# Nanobody substitutions against a Paraburkholderia DUF1488 protein

The target was a DUF1488 domain-containing protein from Paraburkholderia.

Target sequence: MLINFPSGPAFWTTNRTIAFAAFVDGVEVICELSLEAIEEHFGASRSRRDSMIAAFDRHRSRIEAVAQRVIPQRLAAGRCPLFSRDFY

Starting nanobody, numbered sequentially along the chain: QVQLQESGGGLVQAGGSLRLSCAASGSIFIVYHTGWYRQAPGKQRELLASIFRIGVTSYADSVKDRFTISRDNAKNTVYLQINSLKPEDTAVYYCNSWVRLGPSDWREYWGQGTQVTVSS

Structure prediction before any mutation:
């Protein structure tokens, strides 16, 4: 299973997440990072939209490394959620 | 160069339905992500639904099961079907799209909005 992450923006969702793209064997999928995870591990506040995106951008490599680890076990219907528990 | 145009708003009685459209025009490579927002006077703009090019969608809890987002890739148009409308749904509805103009060229656009008014 080949997993890679293109550059590009992060996207707000209605699921209390920030979404970003990944490719799994050349097929595009959507990773969704919970706002709880960003607050708990990356020092951001939900009340400030800019804080969440900035924290994501500063820690993108670490977030992508976690996504690479969990995608094989968690990807379903083109979506892979990431939770605070994934960052221990 | 790129424009988003909302349409389909209007006055409707409670319990009614409307279909909103967000048509993207101009020199566009890919419309990657579209979100539908609304804003009532004196309130913050809220995200209601979103759709990615690959078809992944999300919905706010307040509109779940009443609203459906879809896209027509041939027309570069995203639709929001809004059913079982309530007076609380009265707002200006905006579409927001992230588009690619080239491999690394990402742009964000907003439409001008379409008014939805729901009478009791």
């Amino acid at each position: 299973m080949l997993i890679n992450f293109p550059s590009g923006p992060a996207f707000w969702t209605t699921n209390r997440t920030i979404a970003f793209a990944a490719f799994v064997d050349g097929v595009e999928v959507i990773c969704e990072l919970s706002l709880e995870a960003i607050e708990e591990h990356f020092g951001a506040s939900r009340s400030r939209r800019d804080s969440m995106i900035a924290a994501f951008d500063r820690h993108r490599s670490r977030i992508e490394a976690v996504a690479q680890r969990v995608i094989p076990q968690r990807l379903a219907a083109g979506r892979c959620p990431l939770f605070s528990r994934d960052f221990y | 160069q790129v424009q988003l145009q909302e349409s389909g708003g209007g006055l409707v009685q409670a319990g009614g339905s409307l279909r909103l459209s967000c048509a993207a025009s101009g020199s566009i490579f890919i419309v990657y992500h579209t979100g539908w927002y609304r804003q009532a006077p004196g309130k913050q703009r809220e995200l209601l639904a979103s759709i990615f090019r690959i078809g992944v969608t999300s919905y706010a809890d307040s509109v779940k099961d009443r609203f459906t987002i879809s896209r027509d890739n041939a027309k570069n148009t995203v639709y929001l079907q809004i059913n079982s409308l309530k007076p609380e749904d009265t707002a200006v509805y905006y579409c927001n799209s992230w588009v690619r103009l080239g491999p690394s060229d990402w742009r964000e656009y907003w439409g001008q909005g379409t008014q939805v008014t729901v009478s009791s």

All structures and effects on binding described here were computed, and none was measured.

## Round 1: S58D

In this model, S58D appeared to leave the binder better at binding the target. In CDR2, S58 had hydrogen-bonded to target T14, including its backbone. D58 kept those bonds and also rested against target T13 and T14, suggesting that a carboxylate suited this polar loop. The variant became the parent.

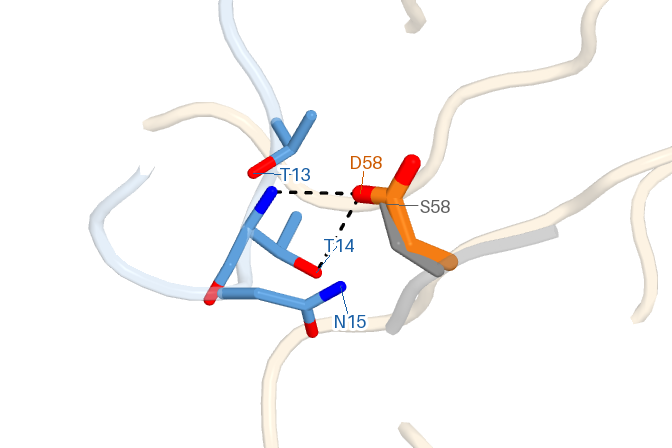
S58D beside target T13, T14 and N15, with the old side chain gray, the new one orange and target residues blue. Here and below, any dashes link polar atoms that lie close in one sampled model; only those that persist from model to model count as bonds in the text.

## Round 2: I54N

The binder with I54N was predicted to underperform the parent badly. I54 in CDR2 had lain along target E28, V29 and I30, whereas N54 reached only I30. Binder L47 and D58 also lost packing against the target's W12–T14 loop, though D58 gained a hydrogen bond to target N15. The amide probably covered the strand less well than isoleucine. The parent was kept.

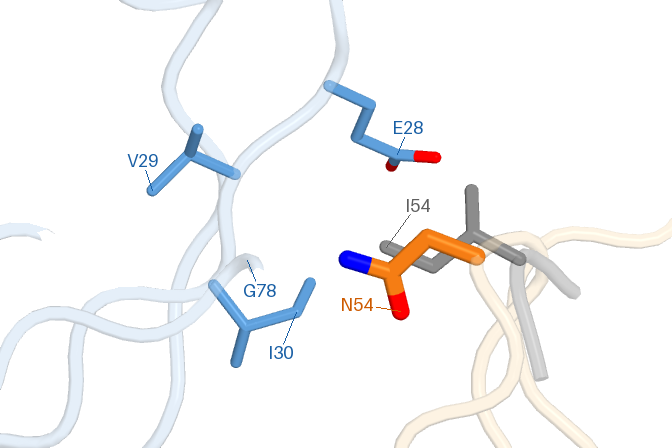
I54N with target E28, V29, I30 and G78.

## Round 3: S104D

Against the parent, S104D lost on predicted binding. S104 in CDR3 had no persistent target contact, and D104 only grazed target S7. Nearby, binder W106 lost contact with target F11, which may explain the cost. The substitution was dropped.

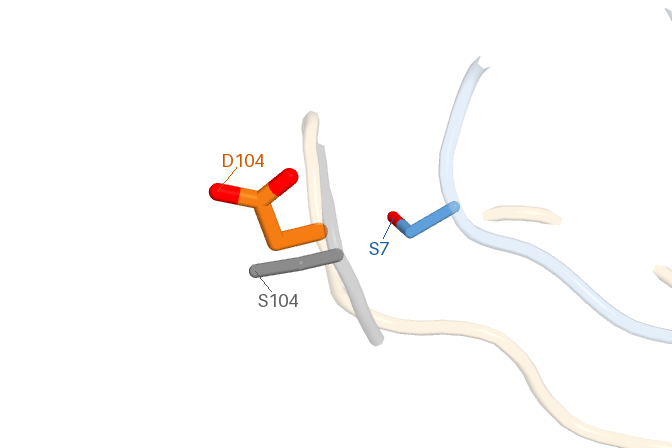
S104D near target S7.

## Round 4: H33Q and D58Q

H33Q with D58Q was annotated as sharply reducing predicted affinity. H33 in CDR1 had leaned on target F11, and D58 had hydrogen-bonded to target T14. The variant had no reliable pose, so its contacts could not be read, and this round could not separate the substitutions. The parent stayed.

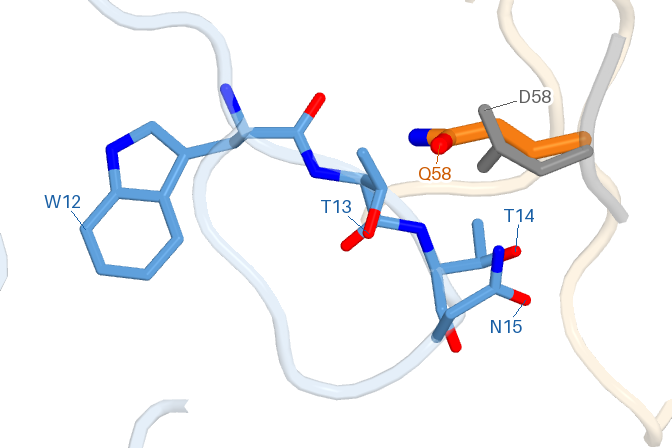
D58Q, laid onto the parent's pose, with target W12, T13, T14 and N15.

## Round 5: Y32F and I54L

The Y32F/I54L variant was predicted to engage the target far less strongly than the parent did. Y32 in CDR1 had touched target F11 and E28 and hydrogen-bonded to E28. Phenylalanine lacked the hydroxyl for that bond, while leucine moved the branch point of I54. Either could have mattered, but the complex was too uncertain to tell. Both were discarded.

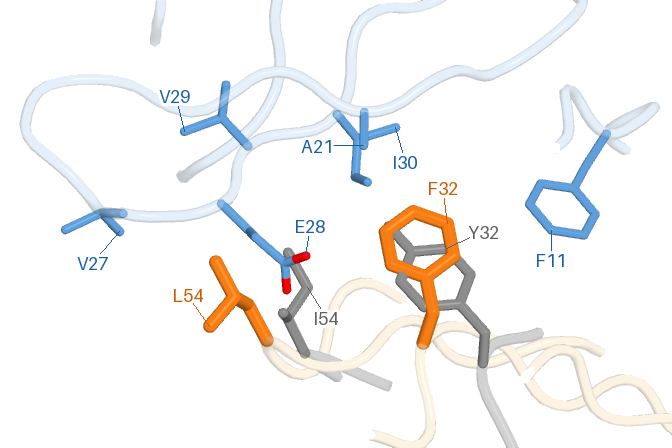
Y32F and I54L with target F11, E28, V29 and I30.

## Round 6: H33T

The predicted effect of H33T was that binding became much weaker. No dependable pose emerged. Short, polar threonine may have been unable to replace the histidine ring against target F11. The parent was unchanged.

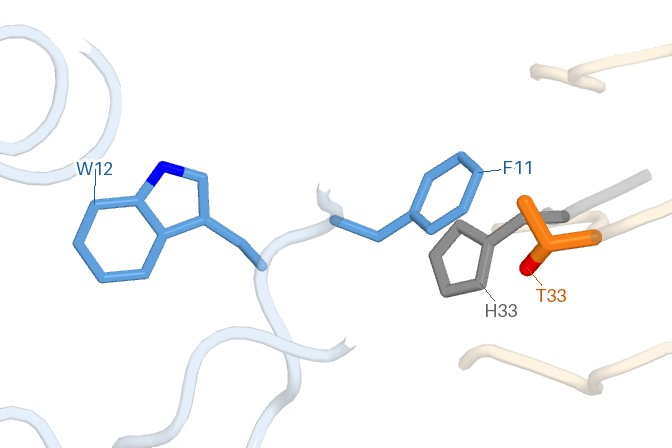
H33T with target F11 and W12.

## Round 7: H33L

In this model, H33L appeared to leave binding about where it was. L33 kept the contact with target F11, so a ring seemed unnecessary here. Binder D58 lost its hydrogen bonds to target T14 and gained a salt bridge with target R79, but came near the like-charged target E32. Binder L47 lost target W12. These shifts may have offset one another, and the parent was retained.

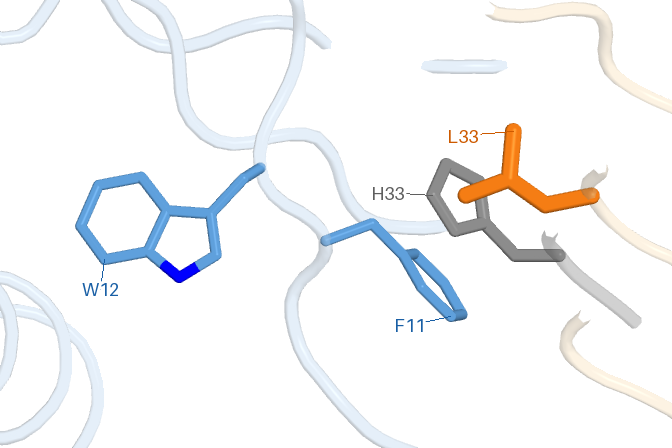
H33L with target F11 and W12.

## Round 8: F52M and W106I

The binder with F52M and W106I was predicted to fall far short of the parent. F52 in CDR2 had filled a hydrophobic patch formed by target F11, A19 and I30, while W106 in CDR3 had covered target G8, P9 and F11. Losing both broad rings plausibly undermined the interface, but the variant could not be placed reliably. Neither substitution was kept.

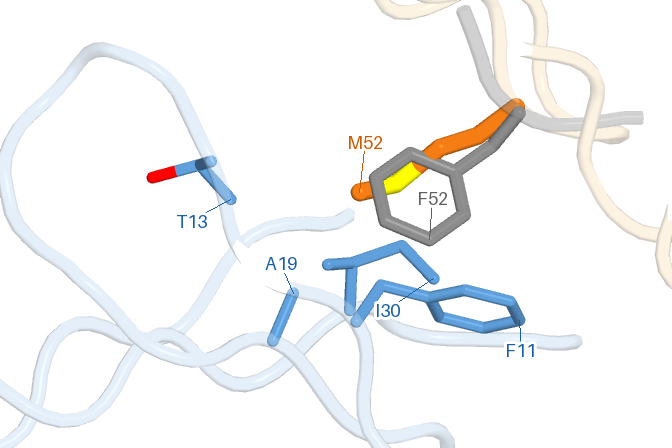
F52M with target F11, T13, A19 and I30.

## Round 9: F52V and I54H

Against the parent, F52V with I54H lost heavily on modelled binding. Both original side chains had met target I30. Valine offered less bulk for the hydrophobic patch, and histidine brought a polar ring to the neighboring site. With no trustworthy pose, their separate effects were unknown. The parent stood.

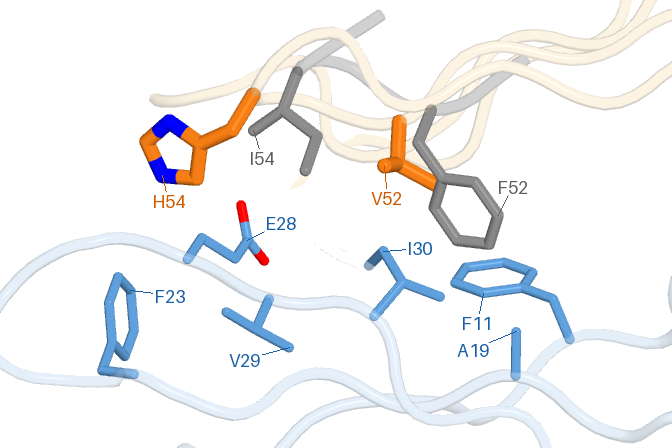
F52V and I54H with target F11, A19, E28, V29 and I30.

## Round 10: Y32E and D58L

The annotation for Y32E with D58L was a large drop in predicted affinity. The pose was unresolved. Binder E32 could have repelled target E28, formerly the tyrosine's partner, while the L58 side chain could not hydrogen-bond to target T14. Neither explanation was tested alone, and the pair was dropped.

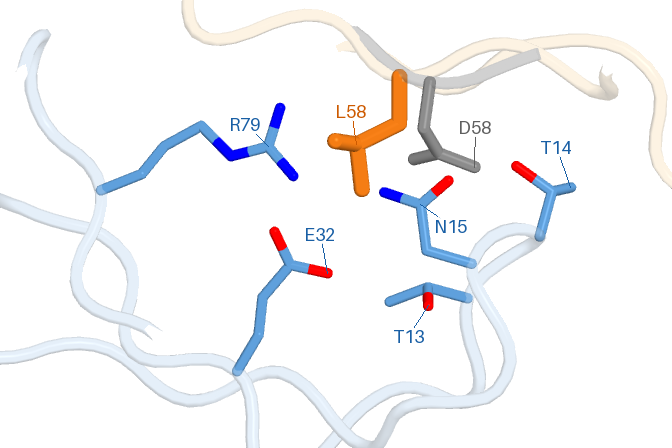
D58L with target T13, T14, N15, E32 and R79.

## Round 11: Y32G and H33M

The Y32G/H33M variant engaged the target much less strongly than the parent in the prediction. Glycine removed the side chain that had spanned target F11 and E28, and methionine replaced the adjacent ring with a flexible chain. No credible complex was obtained, and methionine's own effect remained unknown. The parent was kept.

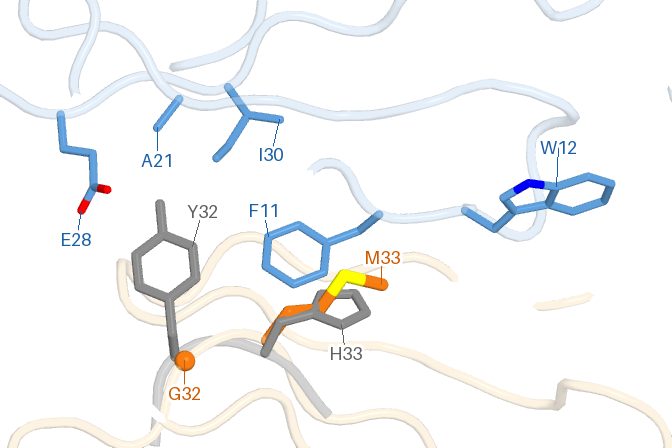
Y32G and H33M with target F11, W12, A21, E28 and I30.

## Round 12: W98I

The expected effect of W98I was a severe weakening of binding. W98 in CDR3 had rested on target P9 and F11, and the variant had no reliable pose. Proline and phenylalanine both pair well with a flat indole, which isoleucine probably could not mimic. W98 was retained.

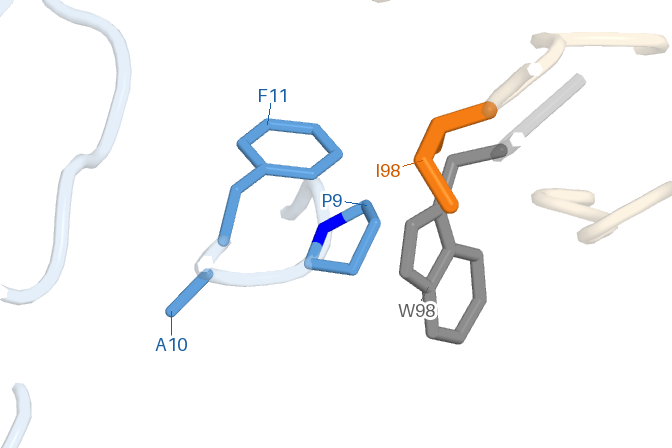
W98I with target P9, A10 and F11.

## Round 13: F52L and W98F

In this model, F52L with W98F appeared to leave the binder far worse at binding. Both substitutions stayed hydrophobic but shrank side chains that had met target F11. Hydrophobicity alone seemed insufficient, although the uncertain pose could not show which site suffered. Both were discarded.

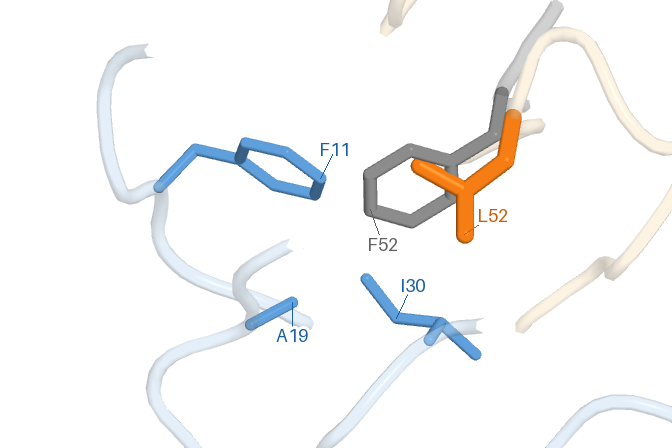
F52L with target F11, A19 and I30.

## Round 14: H33N

The binder with H33N was expected to underperform the parent by a wide margin. Like the threonine variant, it lacked a dependable pose. Asparagine resembles the tolerated leucine in size, so being both short and polar may have been the problem beside target F11. The parent stayed.

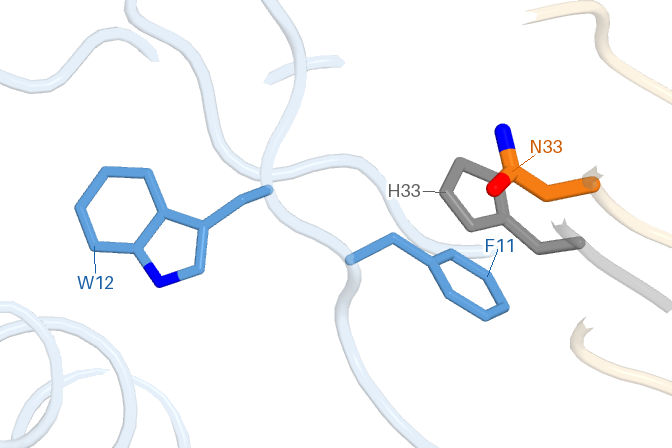
H33N with target F11 and W12.

## Round 15: H33Q and R53Y

Against the parent, H33Q with R53Y won on predicted binding. Q33 kept the contact with target F11 and added a hydrogen bond to the backbone of target W12, perhaps because it reached further than asparagine. In CDR2, Y53 traded arginine's salt bridge with target E28 for a hydrogen bond and packing against the same residue.

Neither substitution could be credited alone. However, glutamine's fit here made D58Q, or its pairing with H33Q, the likelier culprit in round 4. This variant became the parent.

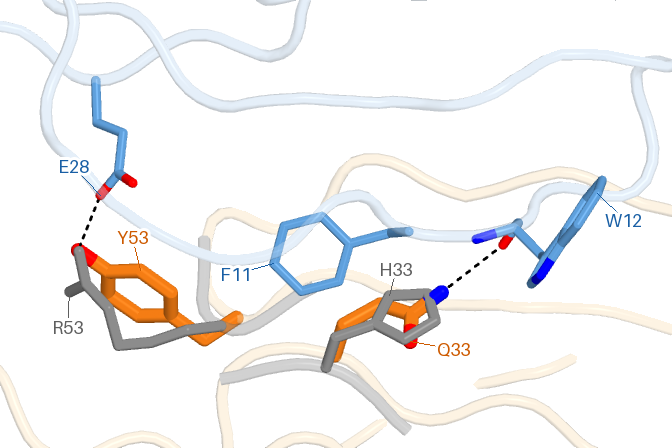
H33Q and R53Y with target F11, W12 and E28.

## Round 16: Y53R and Y59I

Y53R with Y59I was annotated as enhancing predicted affinity. The restored R53 made no lasting target contact, giving up tyrosine's interactions with target E28. I59 in CDR2 kept the backbone hydrogen bond to target T14 that Y59 had made, and binder Q33 lost its bond to target W12. The contacts did not explain the gain. Both substitutions were carried forward.

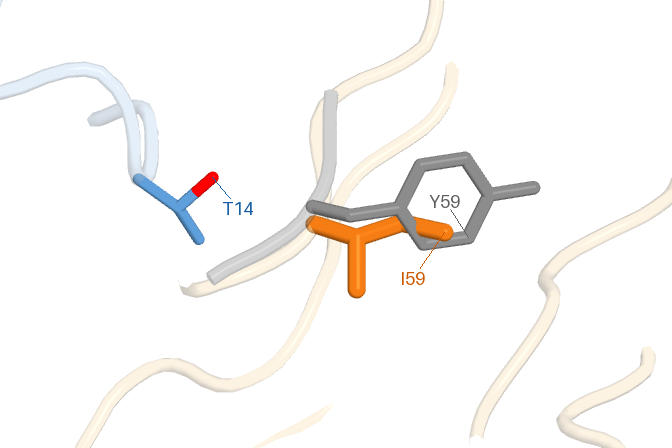
Y59I beside target T14.

## The best design and what the target favored

The round 16 variant was the best overall, differing from the start by H33Q, S58D and Y59I. It had a confidently modelled interface and far better predicted binding than the starting nanobody.

Final sequence: QVQLQESGGGLVQAGGSLRLSCAASGSIFIVYQTGWYRQAPGKQRELLASIFRIGVTDIADSVKDRFTISRDNAKNTVYLQINSLKPEDTAVYYCNSWVRLGPSDWREYWGQGTQVTVSS

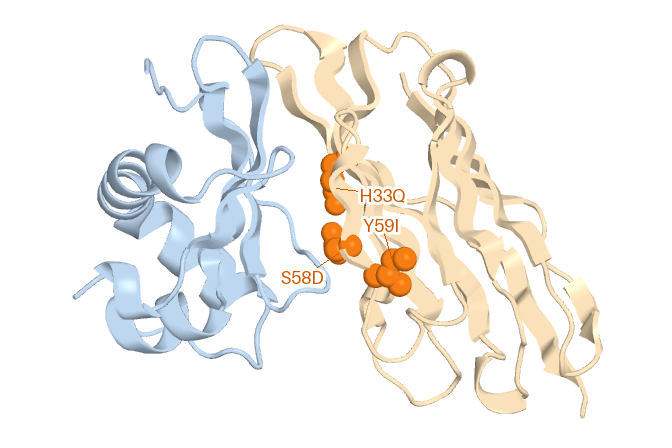
The final complex, with the target pale blue, the binder pale orange and side chains that differ from the start as orange spheres.

The predictions favored large aromatics around target F11: binder Y32, F52, W98 and W106. Every variant that replaced one fared much worse, though only W98 was changed alone. Binder position 33 accepted histidine, leucine or glutamine, but not the short, polar threonine or asparagine.

Along target E28–I30, the predictions favored isoleucine at binder position 54, with V56 also touching I30 and the Y32 hydroxyl positioned to bond with E28. Binder position 53 accepted arginine or tyrosine.

At target T13 and T14, aspartate was preferred over serine at binder position 58. Framework L47 and A60 added packing, while the backbones of binder residues 59 and 60 bonded to target T14 and that of T57 to target R79.

The predictions argued against shrinking the aromatics, putting a polar side chain at binder position 54, removing the carboxylate at 58 or introducing one at 104.